Engineer: The target is a HEPN domain-containing protein from Bacteroidales: MTDEERRALVSLRLQNAKDTLIELPVLIEHGFWNTTVSRMYYACYYAVAALLLKHGICVKTHSGIRQAFSKEFVLTGQIDKEQSKFYSNLYANRQSGDYDDFIMMNEDKVRELYPKAVVFIDIIERLINEDL
The starting binder is an antibody Fv: VH: QVQLVQSGAEVKKPGASVKVSCKASGYTFTNDDINWMRQAPGQGLEWMGWIDPKKGEPTYADKFQGRVTFTLDTSISTAYMELSRLRSDDTAVYYCARYGFVTLGFDYWGQGTLVTVSS VL: DVVMTQSPLSLPVTLGQPASISCRSSQSRGRTSSSLFLHWYLQKPGQSPQLLIYLVPTRLSGVPDRFSGSGSGTDFTLKISRVEAEDVGVYYCMQTSEDSITFGQGTKLEIK

Backbone model:
């Protein structure tokens, strides 16, 4: 992959994150709590994937992306532990939903998570842009 | 529908206090912070602070620290702003607004309360 | 403390023409543990402020698509593609960060 191709793909992944984040207000307005948290995870996932790709880290699995993010940005102190905890919480909620039909999100959970997702994606975007 | 209804206009003398009420309806009152702003005649908007209706904890802008008090009565979904030791330059329209968790901004405002401070 | 500077402070515009309002933040860049978000309000004569754009660039439901917000970091812009008579009023930018909320000075939009 050339540097030009990599930069284009980073921009695309970051834009996918931001587009997914913009969907959430509509889902919240209609009370689609489970869907909101699922899309919220994917918005954050696309942002982290863009950050890793910018730094030459190509990982194909959700678990691999979470591990690389922790290793390269959280353990190094570039990302606060609270942001890592938030992302890991979203990741865990995705895993629970995959295995347990009785896991239900509600308005209170979405009210806790949504502002954190907005902040998380903004922080990732700034990291992507600051090293340029 | 979300609605914030404020108490009526007041005329006060310098040195007095004023208490403005803001009654919320159409949402769960303890879910969203209530913020207070003011606007002097012909001037811009000025943020005064906010109160967390779940914890009852206020935060005051530095300019108003020591003169303003925010309180709540959650049983009637009402927030209060009290400004003491009034001066003529406290003449303004006072607004309450909800800090919406979706917008992370002021999505609903009260109609405003004119407070006139004159001798 | 974040200072928000609007430009221009007075904006006379001919009906049907575009308008542009700028807002600049004094916030230092490079902080990874904090975010600055920008919102735009319109206060029509005799009314309370109303939210137009939140978390730039997101337009509030019901706001006409001739309004658009753009920018990031410290520099933000509100554009009106074709000014209508109902757009008259004072426009405010507002920043939110951690526990700080600050309004710009306002831009009075008038029809020439």
């Amino acid at each position: 992959m050339t540097d030009e191709e990599r930069r284009a793909l980073v921009s695309l992944r970051l834009q996918n994150a931001k587009d997914t984040l913009i969907e959430l207000p509509v889902l919240i307005e209609h009370g689609f709590w489970n869907t909101t948290v699922s899309r919220m995870y994917y918005a954050c996932y696309y942002a982290v994937a863009a950050l890793l790709l910018k730094h030459g880290i190509c990982v194909k699995t959700h678990s691999g992306i979470r591990q690389a993010f922790s290793k390269e940005f959280v353990l190094t102190g570039q990302i606060d532990k609270e942001q890592s905890k938030f992302y890991s919480n979203l990741y865990a909620n995705r895993q629970s939903g995959d295995y347990d039909d009785f896991i239900m999100m509600n308005e209170d959970k979405v009210r806790e998570l949504y502002p954190k997702a907005v902040v998380f994606i903004d922080i990732i975007e700034r990291l992507i842009n600051e090293d340029l | 529908q979300v609605q914030l209804v404020q108490s009526g206009a007041e005329v006060k003398k310098p040195g007095a206090s004023v208490k403005v009420s803001c009654k919320a309806s159409g949402y769960t009152f303890t879910n969203d912070d209530i913020n207070w702003m003011r606007q002097a005649p012909g001037q811009g908007l000025e943020w005064m602070g906010w109160i967390d209706p779940k914890k009852g904890e206020p935060t005051y802008a530095d300019k108003f620290q020591g003169r303003v008090t925010f309180t709540l009565d959650t049983s009637i979904s009402t927030a209060y702003m009290e400004l003491s030791r009034l001066r003529s330059d406290d003449t303004a329209v006072y607004y309450c607004a909800r800090y919406g968790f979706v917008t992370l901004g002021f999505d609903y405002w009260g109609q405003g309360t004119l407070v006139t401070v004159s001798s | 403390d974040v200072v928000m500077t609007q430009s221009p402070l007075s904006l006379p515009v001919t009906l049907g023409q575009p308008a542009s309002i700028s807002c600049r933040s004094s916030q230092s860049r490079g902080r990874t543990s904090s975010s600055l978000f920008l919102h735009w309000y319109l206060q029509k004569p005799g009314q309370s402020p109303q939210l137009l754009i939140y978390l730039v660039p997101t337009r509030l439901s019901g706001v006409p698509d001739r309004f658009s917000g753009s920018g990031s970091g410290t520099d933000f812009t509100l554009k009106i593609s074709r000014v209508e008579a109902e757009d008259v009023g004072v426009y405010y930018c507002m920043q939110t960060s951690e526990d700080s909320i600050t309004f710009g000075q306002g831009t009075k939009l008038e029809i020439k």
Where do they meet?

Analyst: On a helical surface of the target. I mark antibody residues HC or LC, for heavy or light chain, numbered sequentially along each; unmarked residues are the target's. In CDR-H3, HC F101, HC V102 and HC L104 cover a largely hydrophobic patch that includes P25, I28, Y114 and P115. CDR-H1 meets R111, while the light chain lies over V118, V119, D122 and R126. All structures and outcomes here are predictions, with no affinity measurements behind them.

Engineer: Each round is compared with the template, the best design so far. What does LC L55Y do?

Analyst: This CDR-L2 leucine rests against V118. The predicted effect is negative, so the template stays. The variant cannot be placed reliably on the target, and it is only a guess that tyrosine is too bulky.

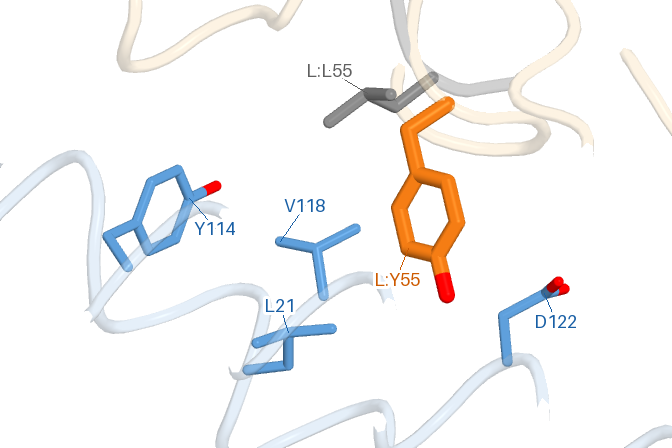
LC L55Y near target L21, Y114, V118 and D122, with the old side chain gray, the new one orange and target residues blue. Throughout, dashed lines are the polar contacts of just the one model drawn; some don't hold up in repeat predictions, and the text doesn't count them.

Engineer: What about LC T58I, in the same loop?

Analyst: The threonine only grazes I22. The change is predicted to strengthen binding greatly, and it enters the template. Isoleucine sits against I22, probably because replacing a hydroxyl with more hydrocarbon gives that nonpolar side chain a better partner.

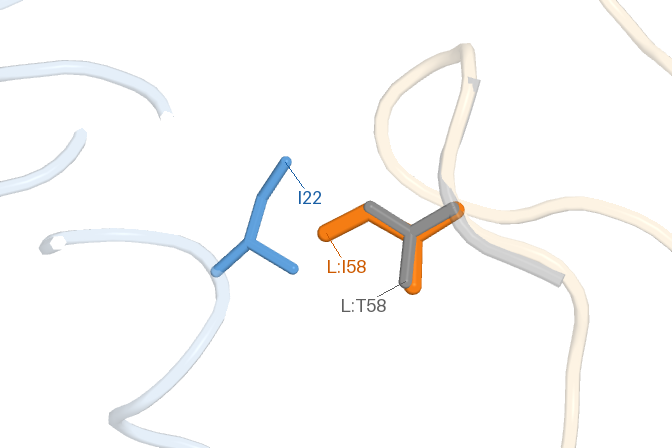
LC T58I beside target I22.

Engineer: And HC F101W, in CDR-H3?

Analyst: In the template, the phenylalanine contacts I28, V110, R111 and Y114. Tryptophan is superior by the score and is carried forward. It has the same neighbours, so its broader ring presumably covers them more fully.

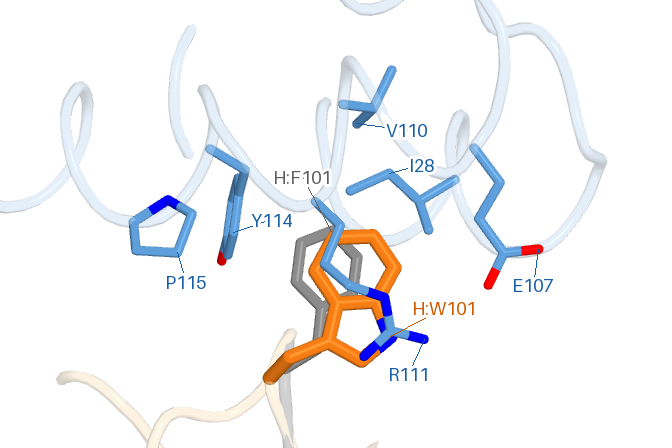
HC F101W among target I28, E107, V110, R111, Y114 and P115.

Engineer: How do HC W101Y and HC V102L fare together?

Analyst: The tryptophan has the contacts just described. The valine touches P25, I28 and Y114, with a backbone hydrogen bond to Y114. The pair is predicted to weaken binding sharply and is dropped. Tyrosine keeps R111 and Y114 and adds P115, but loses I28 and V110. Leucine retains the valine's contacts. Elsewhere, LC R29 approaches the similarly charged R126. Lost hydrophobic coverage may contribute, but the two changes cannot be separated.

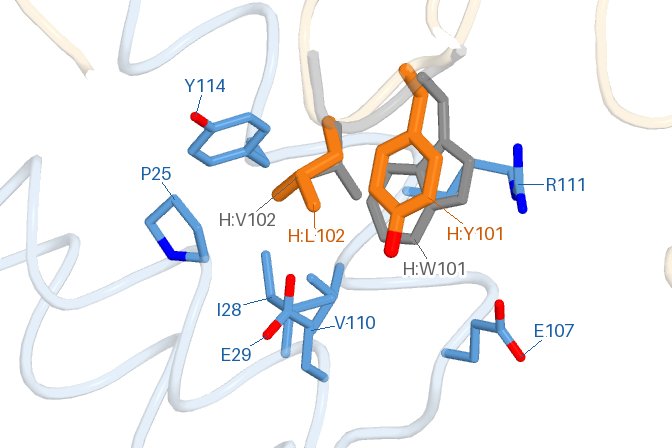
HC W101Y and HC V102L with target residues including P25, I28, V110, R111 and Y114.

Engineer: What happens with LC T32S, in CDR-L1?

Analyst: The threonine has no lasting contact with the target. The predicted effect is neutral, and the template stands. Serine makes no lasting contact either, so the missing methyl group probably matters little.

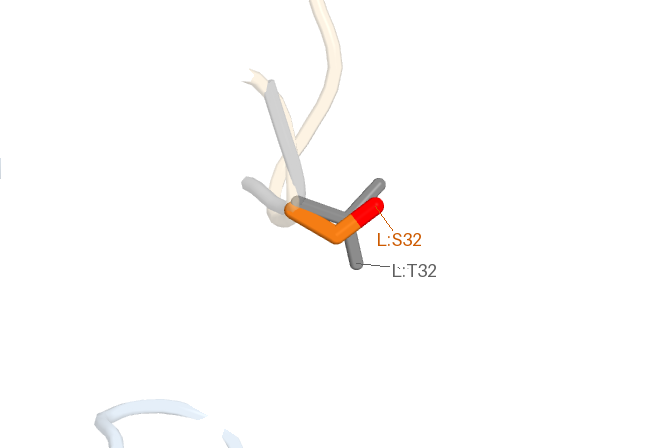
LC T32S, with no target residue near enough to draw.

Engineer: And LC Y54L, in the framework?

Analyst: That tyrosine leans on P25. By the score, leucine is far inferior, and it is not kept. The P25 contact disappears and the binder shifts: HC N31 comes away from R111, while LC S35 and LC F37 lose their packing against D122. Aromatic rings stack well on proline, and this one may help set the antibody's orientation.

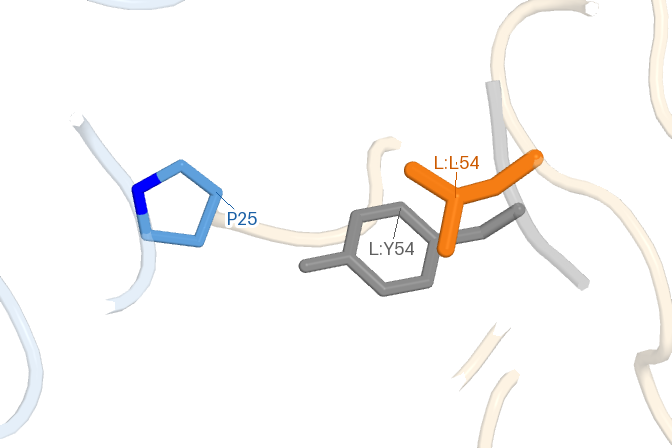
LC Y54L beside target P25.

Engineer: LC R31E reverses a charge in CDR-L1. What follows?

Analyst: The arginine has no stable target partner. Predicted binding is essentially unchanged, so the template keeps it. Glutamate also finds no partner, although LC S34 gains a backbone hydrogen bond to R126. The charge seems too remote to count.

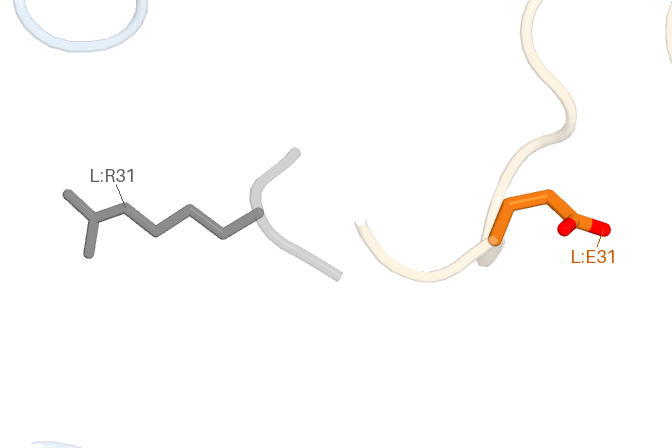
LC R31E, with the old binder laid onto the new pose and no target residue near enough to draw.

Engineer: What about LC F37Y, further along that loop?

Analyst: The phenylalanine lies across V118, V119 and D122. The predicted effect is strongly negative, and the change is discarded. Tyrosine holds on to V118 alone. Its hydroxyl may be hard to accommodate here, displacing the ring.

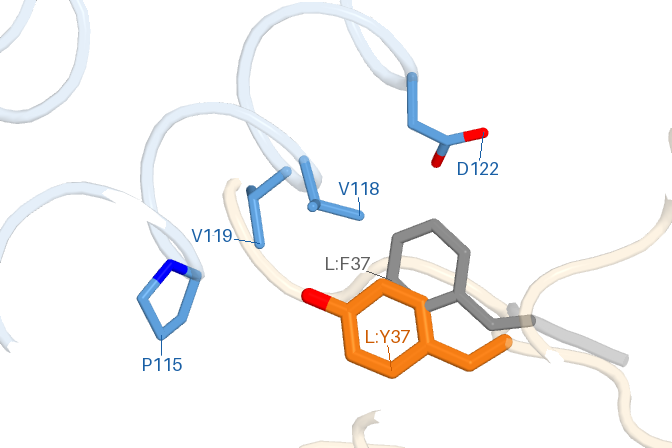
LC F37Y near target P115, V118, V119 and D122.

Engineer: How does LC S34T compare?

Analyst: In the template, this CDR-L1 serine just brushes R126. The two designs are about level by the score, so serine stays. Threonine makes a backbone hydrogen bond to R126, but serine does too in some models, suggesting that the side chain adds little.

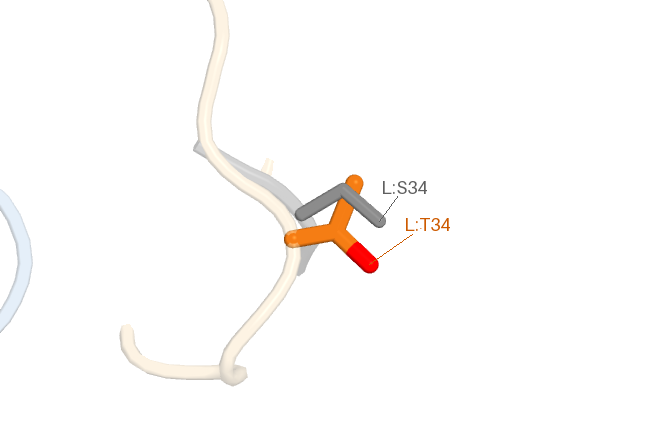
LC S34T, with no target residue close enough to show.

Engineer: What comes of HC V102L with LC R31G?

Analyst: The valine contacts P25, I28 and Y114, while the arginine has no steady partner. This variant is far inferior by the score and is set aside. Leucine keeps the valine's contacts, glycine stays clear of the target, and LC S34 gains its backbone bond to R126, so the contacts do not explain the loss. Since LC position 31 tolerates glutamate, suspicion falls on leucine's shape, though glycine could also loosen its loop.

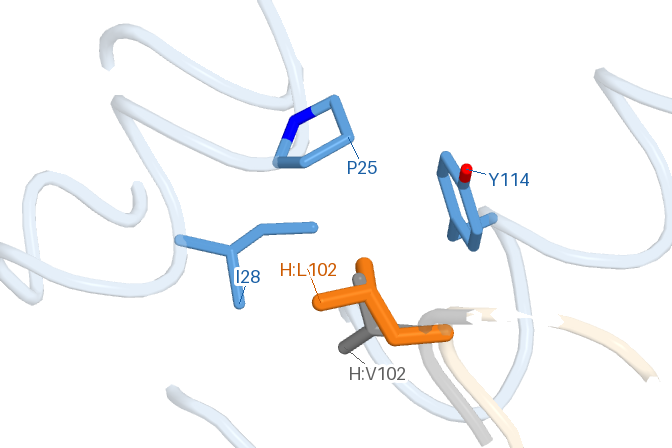
HC V102L against target P25, I28 and Y114.

Engineer: And HC V102E with LC S33E?

Analyst: The valine occupies that same patch, and the CDR-L1 serine makes a backbone hydrogen bond to R126. Together the changes are predicted to weaken binding greatly, and neither is kept. No dependable pose emerges to show new contacts. Putting a charge against a hydrophobic patch is a plausible cost, but the light-chain change could contribute.

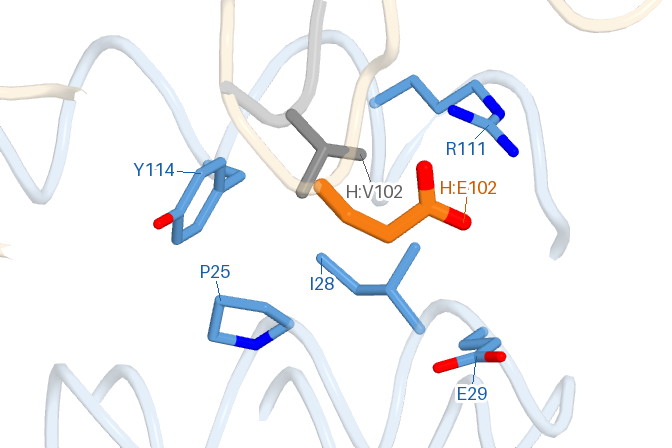
HC V102E near target P25, I28, E29, R111 and Y114.

Engineer: What does HC V102M do alone?

Analyst: Again the valine starts against P25, I28 and Y114. A large negative effect is predicted, so it stays. Methionine keeps I28 and Y114, including the backbone bond, but loses P25. This isolates the position and suggests that a compact, branched side chain fits better than a long, flexible one.

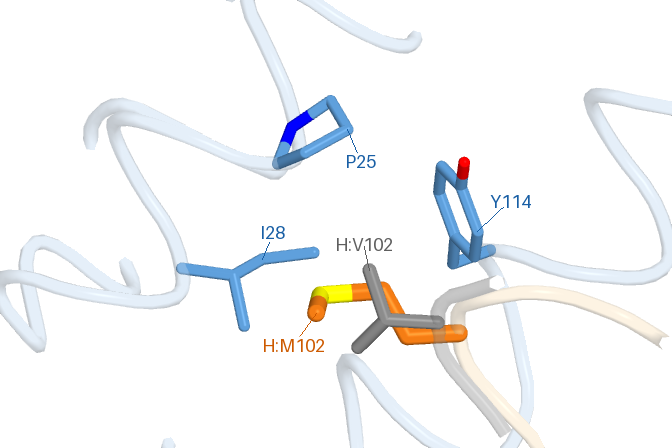
HC V102M with target P25, I28 and Y114.

Engineer: How about LC Y54F?

Analyst: This is the framework tyrosine on P25. The predicted effect is negligible, and the template is unchanged. Phenylalanine keeps that contact, while LC R29 gains a salt bridge to D122 but also nears the positive R126. Set beside the leucine variant, this suggests that the ring matters and the hydroxyl is dispensable.

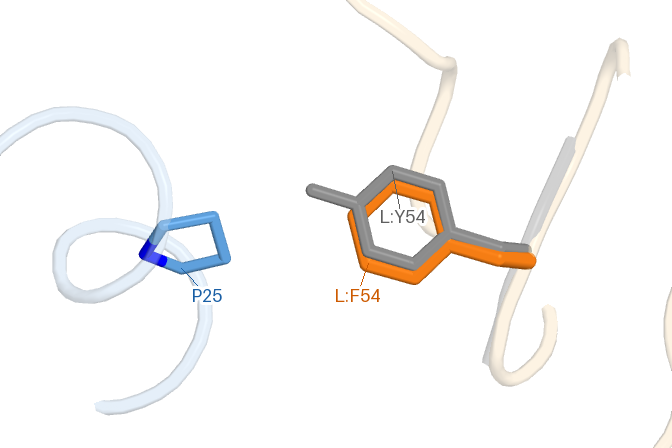
LC Y54F beside target P25.

Engineer: What about the round combining HC N31Y and LC F37L?

Analyst: The CDR-H1 asparagine touches R111, and the phenylalanine spans V118, V119 and D122. The predicted effect is positive, and both changes join the template. Tyrosine reaches E107 as well as R111, while leucine keeps V118 and D122 but gives up V119. New backbone hydrogen bonds link LC L36 to D122 and R126, and framework LC G73 to R126, although HC D32 loses its salt bridge to R111. The ring may add useful surface, and the smaller leucine may let the light chain settle closer, but neither can be credited alone.

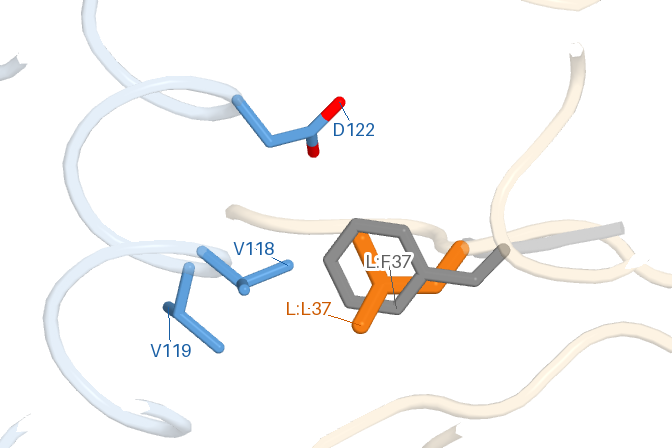
LC F37L near target V118, V119 and D122.

Engineer: And HC Y31D with HC V102L?

Analyst: The tyrosine lies against E107 and R111, and the valine against P25, I28 and Y114. The score puts this pair far below the template, so it is not adopted. Aspartate loses E107 but touches R111 and forms a salt bridge with it, and HC D32 regains its own. Leucine loses P25, keeping I28, Y114 and the backbone bond. LC T32 also touches I79 and hydrogen-bonds to the G77 backbone. The additions apparently cannot offset poorer packing. Every variant with leucine at HC position 102 fares badly, though always alongside another change.

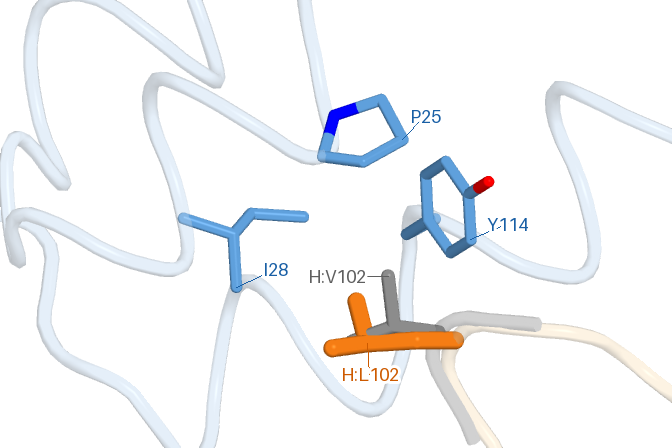
HC V102L beside target P25, I28 and Y114.

Engineer: What does LC S35L do, in CDR-L1?

Analyst: The serine hydrogen-bonds to D122 and nestles against D122 and I123. Leucine is predicted to weaken binding, so serine remains. The new side chain only skims D122, LC L36 loses its backbone bond to R126, and LC L37 comes off V118 and D122. A small hydrogen-bond donor probably holds this loop close in a way leucine cannot.

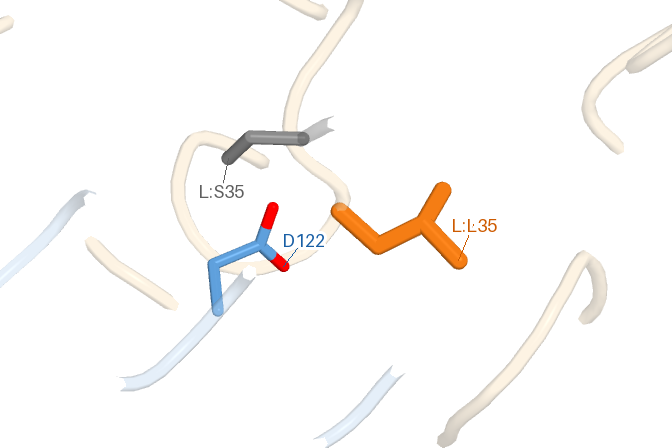
LC S35L near target D122, with the old binder laid onto the new pose.

Engineer: Which design ranks highest overall?

Analyst: The one carrying HC N31Y, HC F101W, LC F37L and LC T58I. It is far superior to the start by the score, and its interface is confidently predicted, although HC K54 sits near the like-charged R111. Its sequence is: VH: QVQLVQSGAEVKKPGASVKVSCKASGYTFTYDDINWMRQAPGQGLEWMGWIDPKKGEPTYADKFQGRVTFTLDTSISTAYMELSRLRSDDTAVYYCARYGWVTLGFDYWGQGTLVTVSS VL: DVVMTQSPLSLPVTLGQPASISCRSSQSRGRTSSSLLLHWYLQKPGQSPQLLIYLVPIRLSGVPDRFSGSGSGTDFTLKISRVEAEDVGVYYCMQTSEDSITFGQGTKLEIK

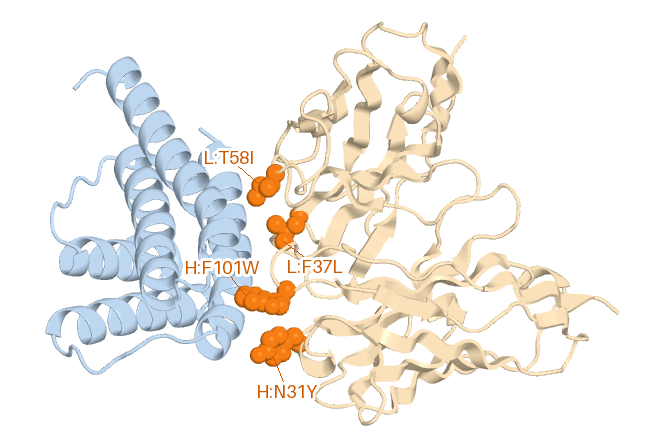
The whole final complex, with the target pale blue, the binder pale orange and side chains that differ from the start as orange spheres.

Engineer: So what does this target want from a binder?

Analyst: The predictions favor closely fitted hydrophobic side chains, bordered by hydrogen bonds. In CDR-H3, that means a broad aromatic, HC W101, over I28, V110, R111 and Y114, and compact HC V102 against P25, I28 and Y114. HC L104, never varied, covers P115 and V118.

In the light chain, they favor aliphatic LC I58 on I22 and LC L55 on V118, tyrosine or phenylalanine at LC position 54 on P25, and small, polar LC S35 at D122. HC Y31 and LC L37 are favored as a pair, accompanied by backbone bonds to D122 and R126.

They argue against tyrosine at LC positions 37 and 55, leucine at LC positions 35 and 54, and methionine at HC position 102, where leucine and glutamate probably fit poorly too. The single changes at LC positions 31, 32 and 34 make little predicted difference.